Q: The target is a bacterial polyketide cyclase/dehydrase/lipid transport protein.

Target sequence: MKYSLKIIIDLPLKDTIDKMDTLENLKKWQDGLISARVISGNFGEQGAKTELKYDFGKRKITMIETILETEMPHHLIAEYRAPGVLNIQKNTFESTEDGKTVWRSENMFKFEGLGMKTLGLLMPGIFKKQSLKYMRDFKSFAESEIA

Starting minibinder: GEEEEEDELIRFNYQMFFALADVFERLDAIAKRAAAAAAESDPDARRRRRREIMRELMDVLEDLAEIQAEAKRFLLRRLRRREGGGDDEEEEEE

The two are predicted to dock like this:
Amino acid sequence: MKYSLKIIIDLPLKDTIDKMDTLENLKKWQDGLISARVISGNFGEQGAKTELKYDFGKRKITMIETILETEMPHHLIAEYRAPGVLNIQKNTFESTEDGKTVWRSENMFKFEGLGMKTLGLLMPGIFKKQSLKYMRDFKSFAESEIA
Amino acid sequence: GEEEEEDELIRFNYQMFFALADVFERLDAIAKRAAAAAAESDPDARRRRRREIMRELMDVLEDLAEIQAEAKRFLLRRLRRREGGGDDEEEEEE
Repeated sequence: MKYSLKIIIDLPLKDTIDKMDTLENLKKWQDGLISARVISGNFGEQGAKTELKYDFGKRKITMIETILETEMPHHLIAEYRAPGVLNIQKNTFESTEDGKTVWRSENMFKFEGLGMKTLGLLMPGIFKKQSLKYMRDFKSFAESEIA
Repeated sequence: GEEEEEDELIRFNYQMFFALADVFERLDAIAKRAAAAAAESDPDARRRRRREIMRELMDVLEDLAEIQAEAKRFLLRRLRRREGGGDDEEEEEE
């Protein structure tokens, strides 16, 4: 399953990346995130692994983020792994002529097991909507902390 | 407001996806073990396997009943908000 998303953030590229690459900021904008812990390497660097724990009330989800490739401020490829699901997320960032940031996200999902595969085929829009909400929440966070 | 209700729906659907996927995986595993138990030639082993399978199926059905009740409460809350102007307290259900 694949999809692409784009959002414009009303901040300069450097400021946008600085807010995104700060471990302490993740809880400020990611809905449901209760824990972000680096388990290997240094946060944001290639090869780094970070454990992300989410609590949505009735369901808790744990993901391992692995930074596969980084060439910031323009390019970040991350892997997100949870039981039965793998997401490869390619992020690109560009400056606009008027000093804003264009964030593009290309997502690929692989599902393992009958349950995940079946629901992944029947409910493909769930992940795209969650991804867009995630990007909009970051935009709102980043723009509200103008300093 | 409307954005907060949309975010609530996205969050509900997202976590519900994982809950339902788990139920499907467990039912598939139960079906495979039931087929294997039917082919078991030892009567005592076959009976033991069937009891274990039945217990696991009861657990899955109980979890599915909880999922269904959760979804019903969620939908009823949204219907009451839309009909009642969005601020009504919901009553507990049995």

A: Every structure and change in binding here is a computed prediction, unconfirmed by measurement.

Q: The first round pairs I10R with A19P in the binder's first helix. Ile10 lies against the target's Lys129, Gln130 and Lys133, and Ala19 against its Arg59. What happens?

A: The pair is predicted to be severely damaging, and no reliable bound arrangement emerges. Arginine may be repelled by the lysines, and proline may disrupt the helix.

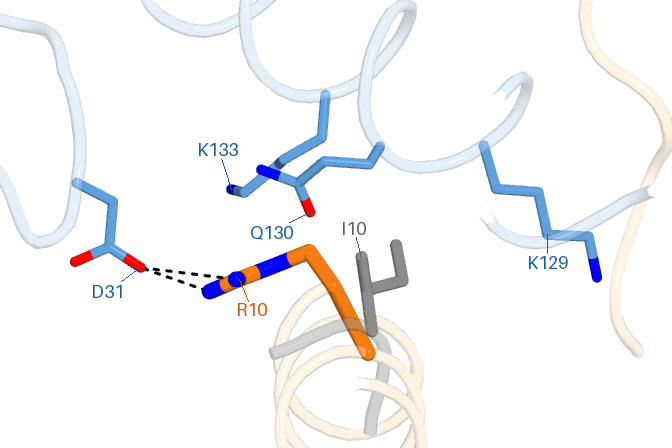
I10R near Lys129, Gln130 and Lys133, with the old side chain gray, the new one orange and target residues blue. The close-ups each come from a single predicted structure, whose polar contacts are dashed; the description keeps to bonds found in a majority of the models.

Q: What about E25M? Glu25 touches the target's Gly113, Leu114 and Gly115, hydrogen bonding to the backbone of the last two.

A: This mutation is expected to enhance affinity and enters the working design. Met25 rests on the target's Pro83 instead, and that nonpolar contact apparently outweighs the lost hydrogen bonds.

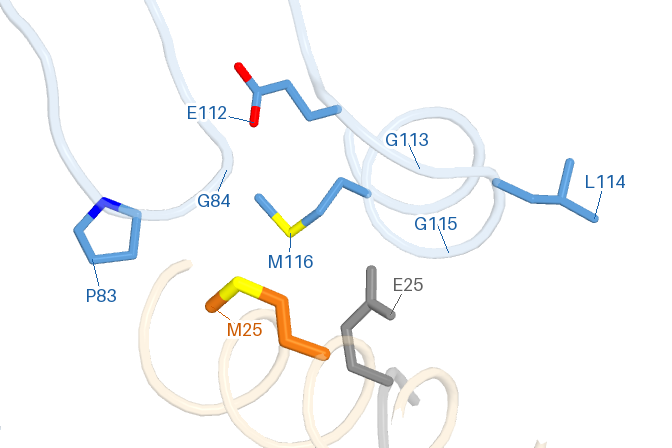
E25M with the target's Pro83 and Gly113 to Met116.

Q: Next come A19F and, in the second helix, E70D. Ala19 meets the target's Arg59, and Glu70 its Lys58.

A: Together they are expected to reduce affinity and are dropped. Phe19 still meets Arg59, and Asp70 forms a salt bridge with Lys58, so the contacts don't explain the loss.

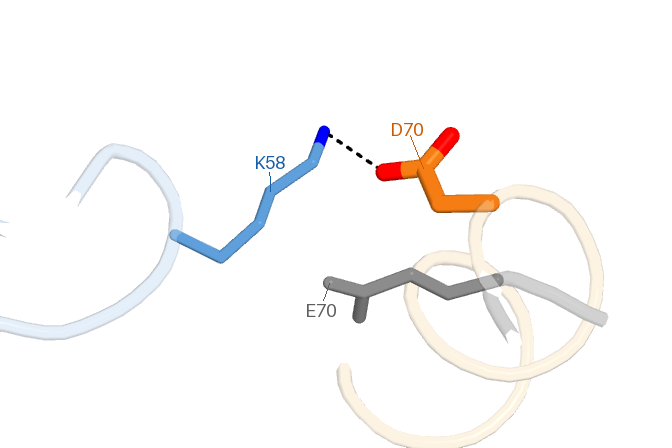
E70D beside the target's Lys58.

Q: And A31E, where the first helix makes no lasting target contact?

A: It is predicted to be tolerated, without gain, and is not kept. Glu31 also stays clear of the target.

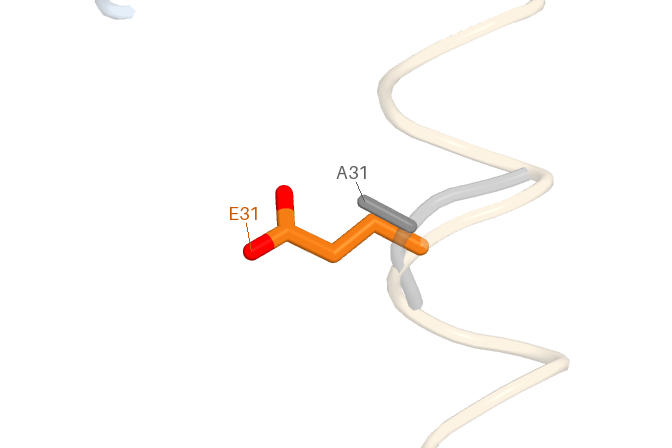
A31E, with no target residue close enough to draw.

Q: How do I10T and S41G fare? Ile10 touches the target's Lys129 and Gln130, while Ser41 sits in a loop off the interface.

A: Predicted affinity holds level, so neither is adopted. Thr10 keeps both contacts, suggesting that a smaller branched residue suffices, and Gly41 makes none.

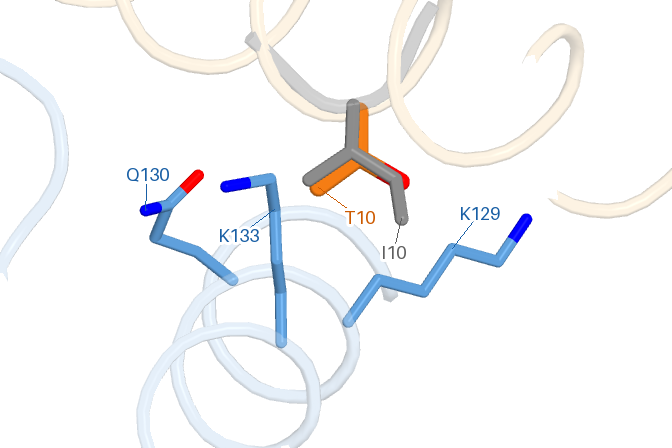
I10T with the target's Lys129, Gln130 and Lys133.

Q: Now N13I with F18Y. Asn13 contacts the target's Ile126, and Phe18 its Ile61 and Phe127.

A: The prediction is that they are damaging, and both are discarded. Ile13 stays on Ile126. Tyr18 keeps Ile61 and reaches Met63, Ala82 and Val85, but loses Phe127. Its hydroxyl may suit this greasy pocket poorly, though Ile13 could equally be responsible.

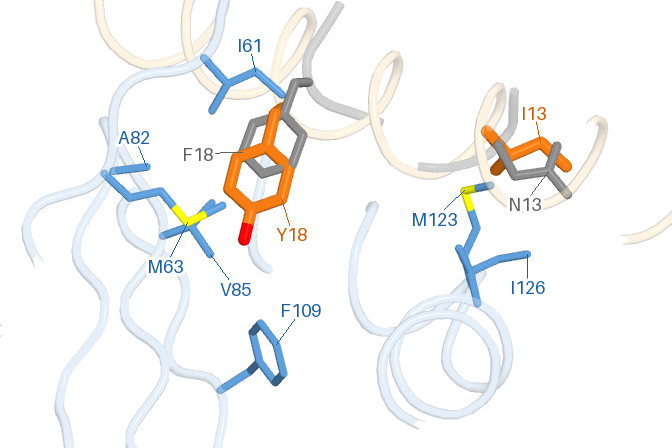
F18Y and N13I among the target's Ile61, Met63, Ala82, Val85 and Ile126.

Q: What of E3R with F18W? Glu3, near the binder's start, has no regular partner, and Phe18 touches the target's Ile61 and Phe127.

A: These are predicted to be advantageous, and both are carried forward. Trp18 retains those contacts and adds the target's Phe56 and Val85, while Arg3 only grazes its Arg136 and Ser140. The larger ring plausibly fills the pocket better, although its effect is not isolated.

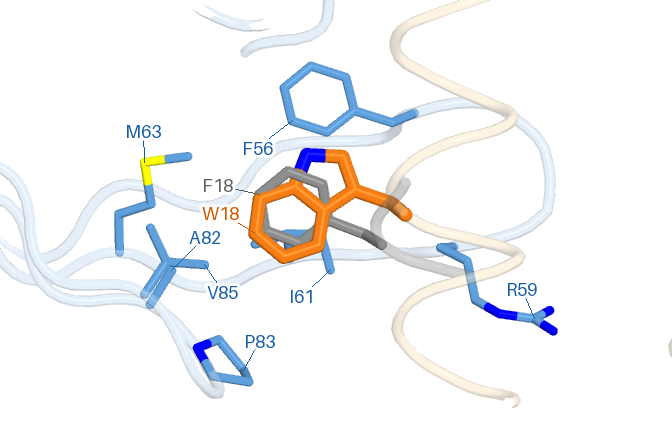
F18W with the target's Phe56, Ile61 and Val85.

Q: Then R3T and D28E? Arg3 brushes the target's Arg136 and Ser140, and Asp28 hydrogen bonds to its Gly115 backbone.

A: No real change in affinity is expected, and the working design stands. Thr3 loses touch with the target, while Glu28 bonds to the backbone of both Leu114 and Gly115. Unless the effects cancel, Arg3 contributes little.

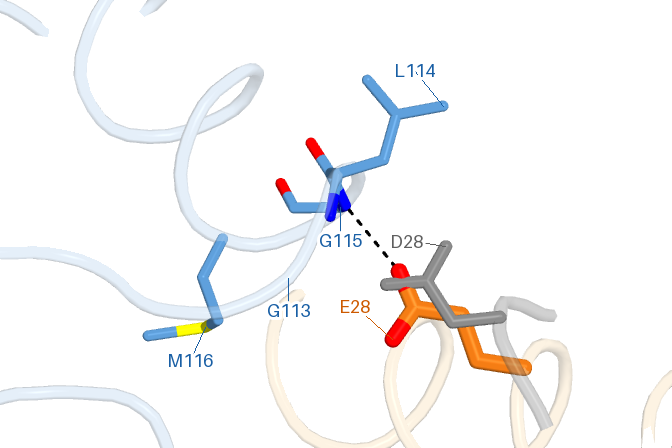
D28E beside the target's Leu114 and Gly115.

Q: What does I10T do alone, with Ile10 now against the target's Lys129 and Lys133?

A: It is predicted to be tolerated but is not taken up. Thr10 touches the same lysines, so isoleucine's extra bulk seems unnecessary.

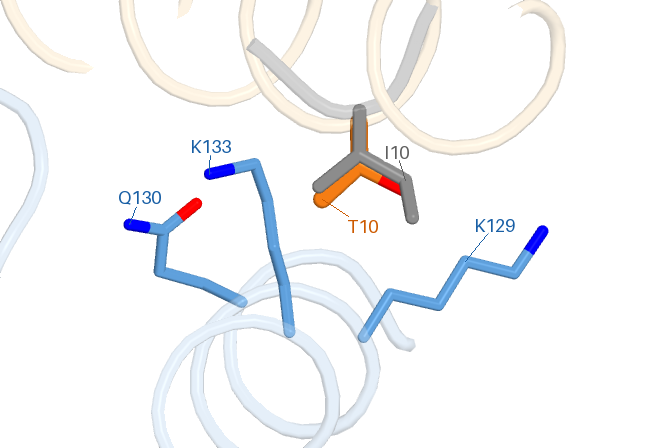
I10T near the target's Lys129 and Lys133.

Q: Consider A21Y and M25Y. Both original residues touch the target's Met116, and Met25 also meets its Pro83.

A: Affinity is expected to be reduced, so the pair is set aside. Tyr21 contacts Met116 and Pro83, hydrogen bonding to the proline's backbone, but Tyr25 only skims Pro83. Binder Phe17 also loses the target's Ile126. Two rings one helical turn apart may crowd this patch.

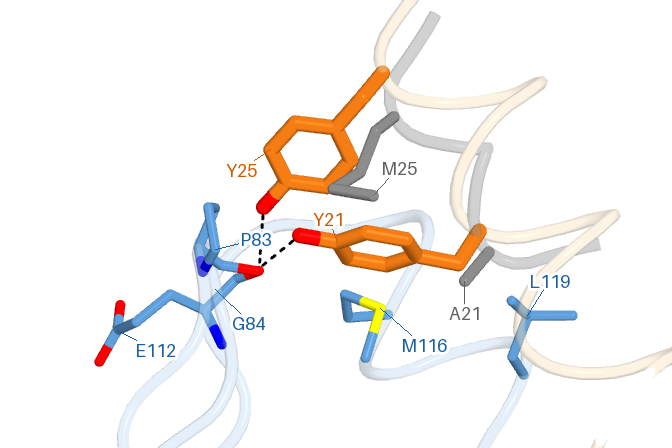
A21Y and M25Y around the target's Pro83 and Met116.

Q: And L20M with D28M? Leu20 leans on the target's Leu119, and Asp28 bonds to its Gly115 backbone.

A: The predicted effect is neutral, and neither is retained. Met20 preserves the nonpolar contact, while Met28 has no stable partner, suggesting that the hydrogen bond is dispensable.

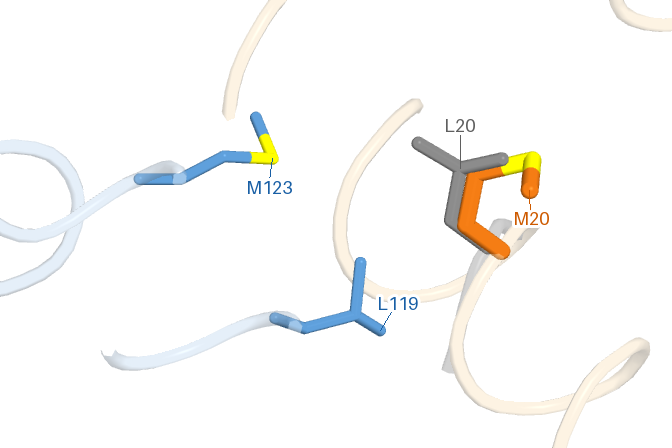
L20M near the target's Leu119 and Met123.

Q: The next round combines D22P and A71R. Asp22, in the first helix, forms a salt bridge with the target's Arg59. Ala71, in the second, has no persistent contact.

A: This combination is expected to enhance affinity and becomes the working design. Pro22 rests against Arg59 without the salt bridge, and Arg71 stays off the target. Binder Phe17 gains the target's Val85 and Phe111, Trp18 gains its Ala82, and binder Arg26 no longer sits near the like-charged Arg59. Proline might adjust the helix so that the rings seat better, but neither mutation can be credited alone.

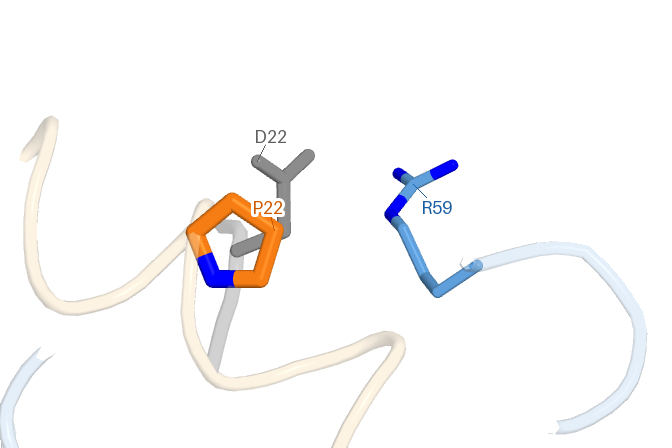
D22P beside the target's Arg59.

Q: What about A35L, at a first-helix position away from the interface?

A: Leucine is predicted to be tolerated, with no benefit, and is left out. It doesn't engage the target either.

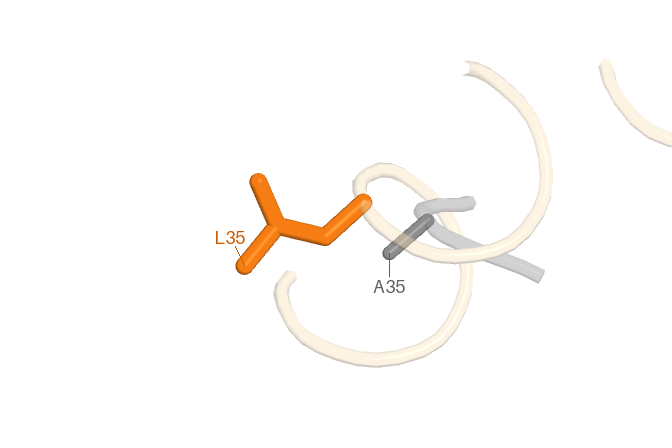
A35L, with no target residue within drawing range.

Q: How does I10T fare in this working design, where Ile10 still meets the target's Lys129 and Lys133?

A: Expected affinity is again about the same, and Ile10 stays. Thr10 touches both lysines and also Gln130, an addition that seems to matter little.

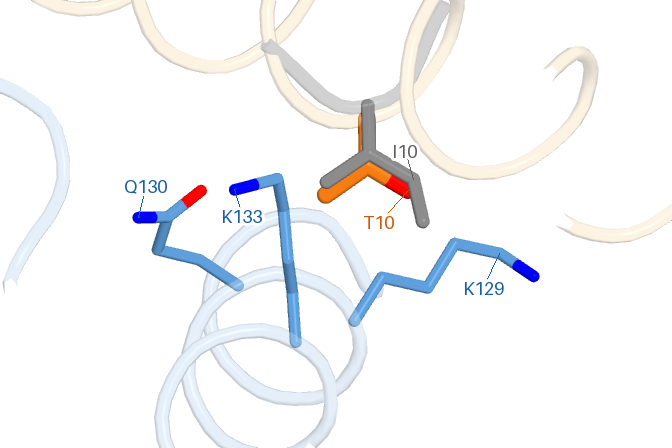
I10T alongside the target's Lys129, Gln130 and Lys133.

Q: And A19L with A21L? Ala19 lightly touches the target's Arg59, and Ala21 sits on its Met116.

A: They are predicted to be damaging and are not kept. Leu19 meets the target's Lys58 and Leu21 stays on Met116, but binder Phe17 loses Met116 and Phe24 loses the target's Thr118. The added bulk may displace those rings.

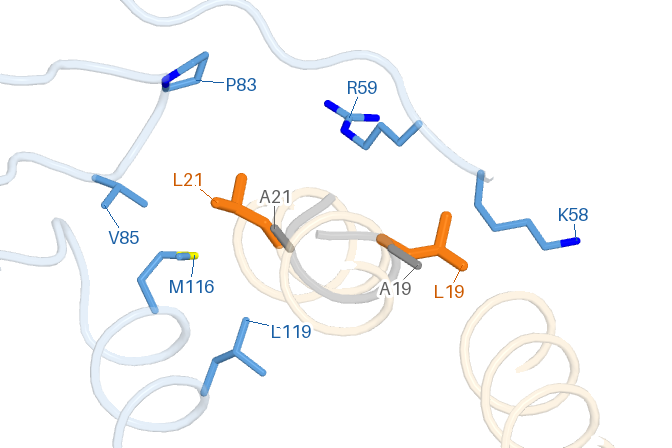
A21L and A19L with the target's Lys58, Arg59 and Met116.

Q: What does Q15G do? Gln15 lies against the target's Phe56 and Gly57.

A: It is predicted to be tolerated, leaving the working design unchanged. Gly15 has only glancing contact with Phe56 and Arg59, while binder Trp18 gains the target's Met63 and Ala19 settles on Arg59, perhaps compensating.

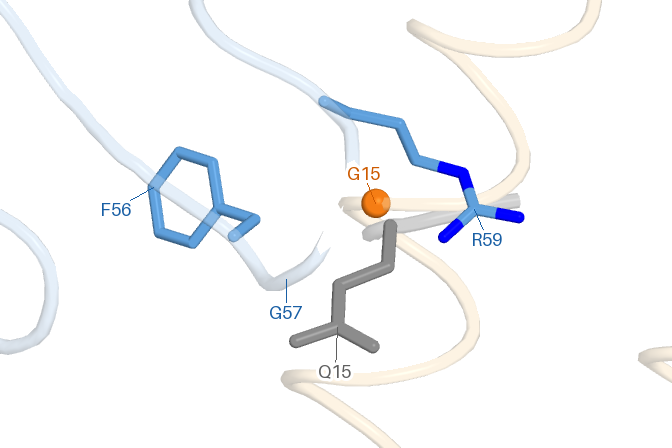
Q15G near the target's Phe56, Gly57 and Arg59.

Q: Which design is best overall?

A: The one carrying E3R, F18W, D22P, E25M and A71R. It is expected to bind far better than the start, and its modelled interface is confident.

Final sequence: GEREEEDELIRFNYQMFWALAPVFMRLDAIAKRAAAAAAESDPDARRRRRREIMRELMDVLEDLAEIQAERKRFLLRRLRRREGGGDDEEEEEE

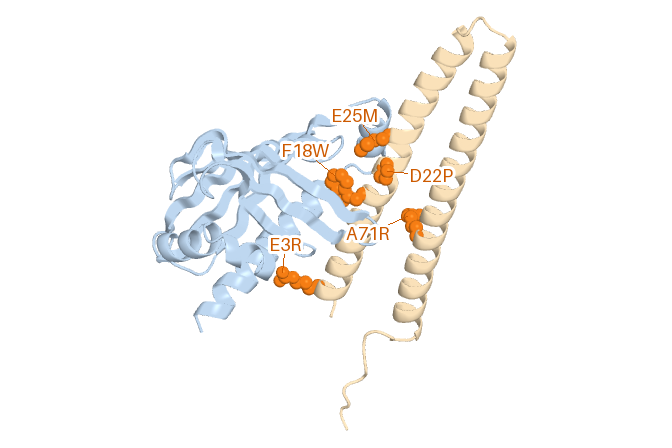
The final complex, with the target pale blue, the binder pale orange and the changed side chains as orange spheres.

Q: What does this target want from a binder?

A: The predictions favor a helix presenting aromatic and other nonpolar side chains. Binder Tyr14 covers the target's Phe56, Phe127 and Gln130. Phe17 reaches the hydrophobic patch around Phe111, Met116 and Leu119, and Phe24 lies by Thr118, Leu119 and Leu122, though none of these three rings is varied. Tryptophan is favored at binder position 18, among the target's Phe56, Ile61, Ala82, Val85 and Phe127. Methionine at 25, against the target's Pro83, is the only gain traced to a single mutation, and proline at 22 is favored in company with Arg71.

At the edges, binder Arg11 and Glu70 form salt bridges with the target's Asp31 and Lys58. Position 10 accepts isoleucine or threonine, and positions 3, 15, 20 and 28 appear forgiving.

The predictions favor keeping alanine at 19 and 21, since every replacement belongs to a losing pair. Arginine at 10, isoleucine at 13, tyrosine at 18 or 25 and aspartate at 70 also warrant caution, although each appears only alongside another mutation.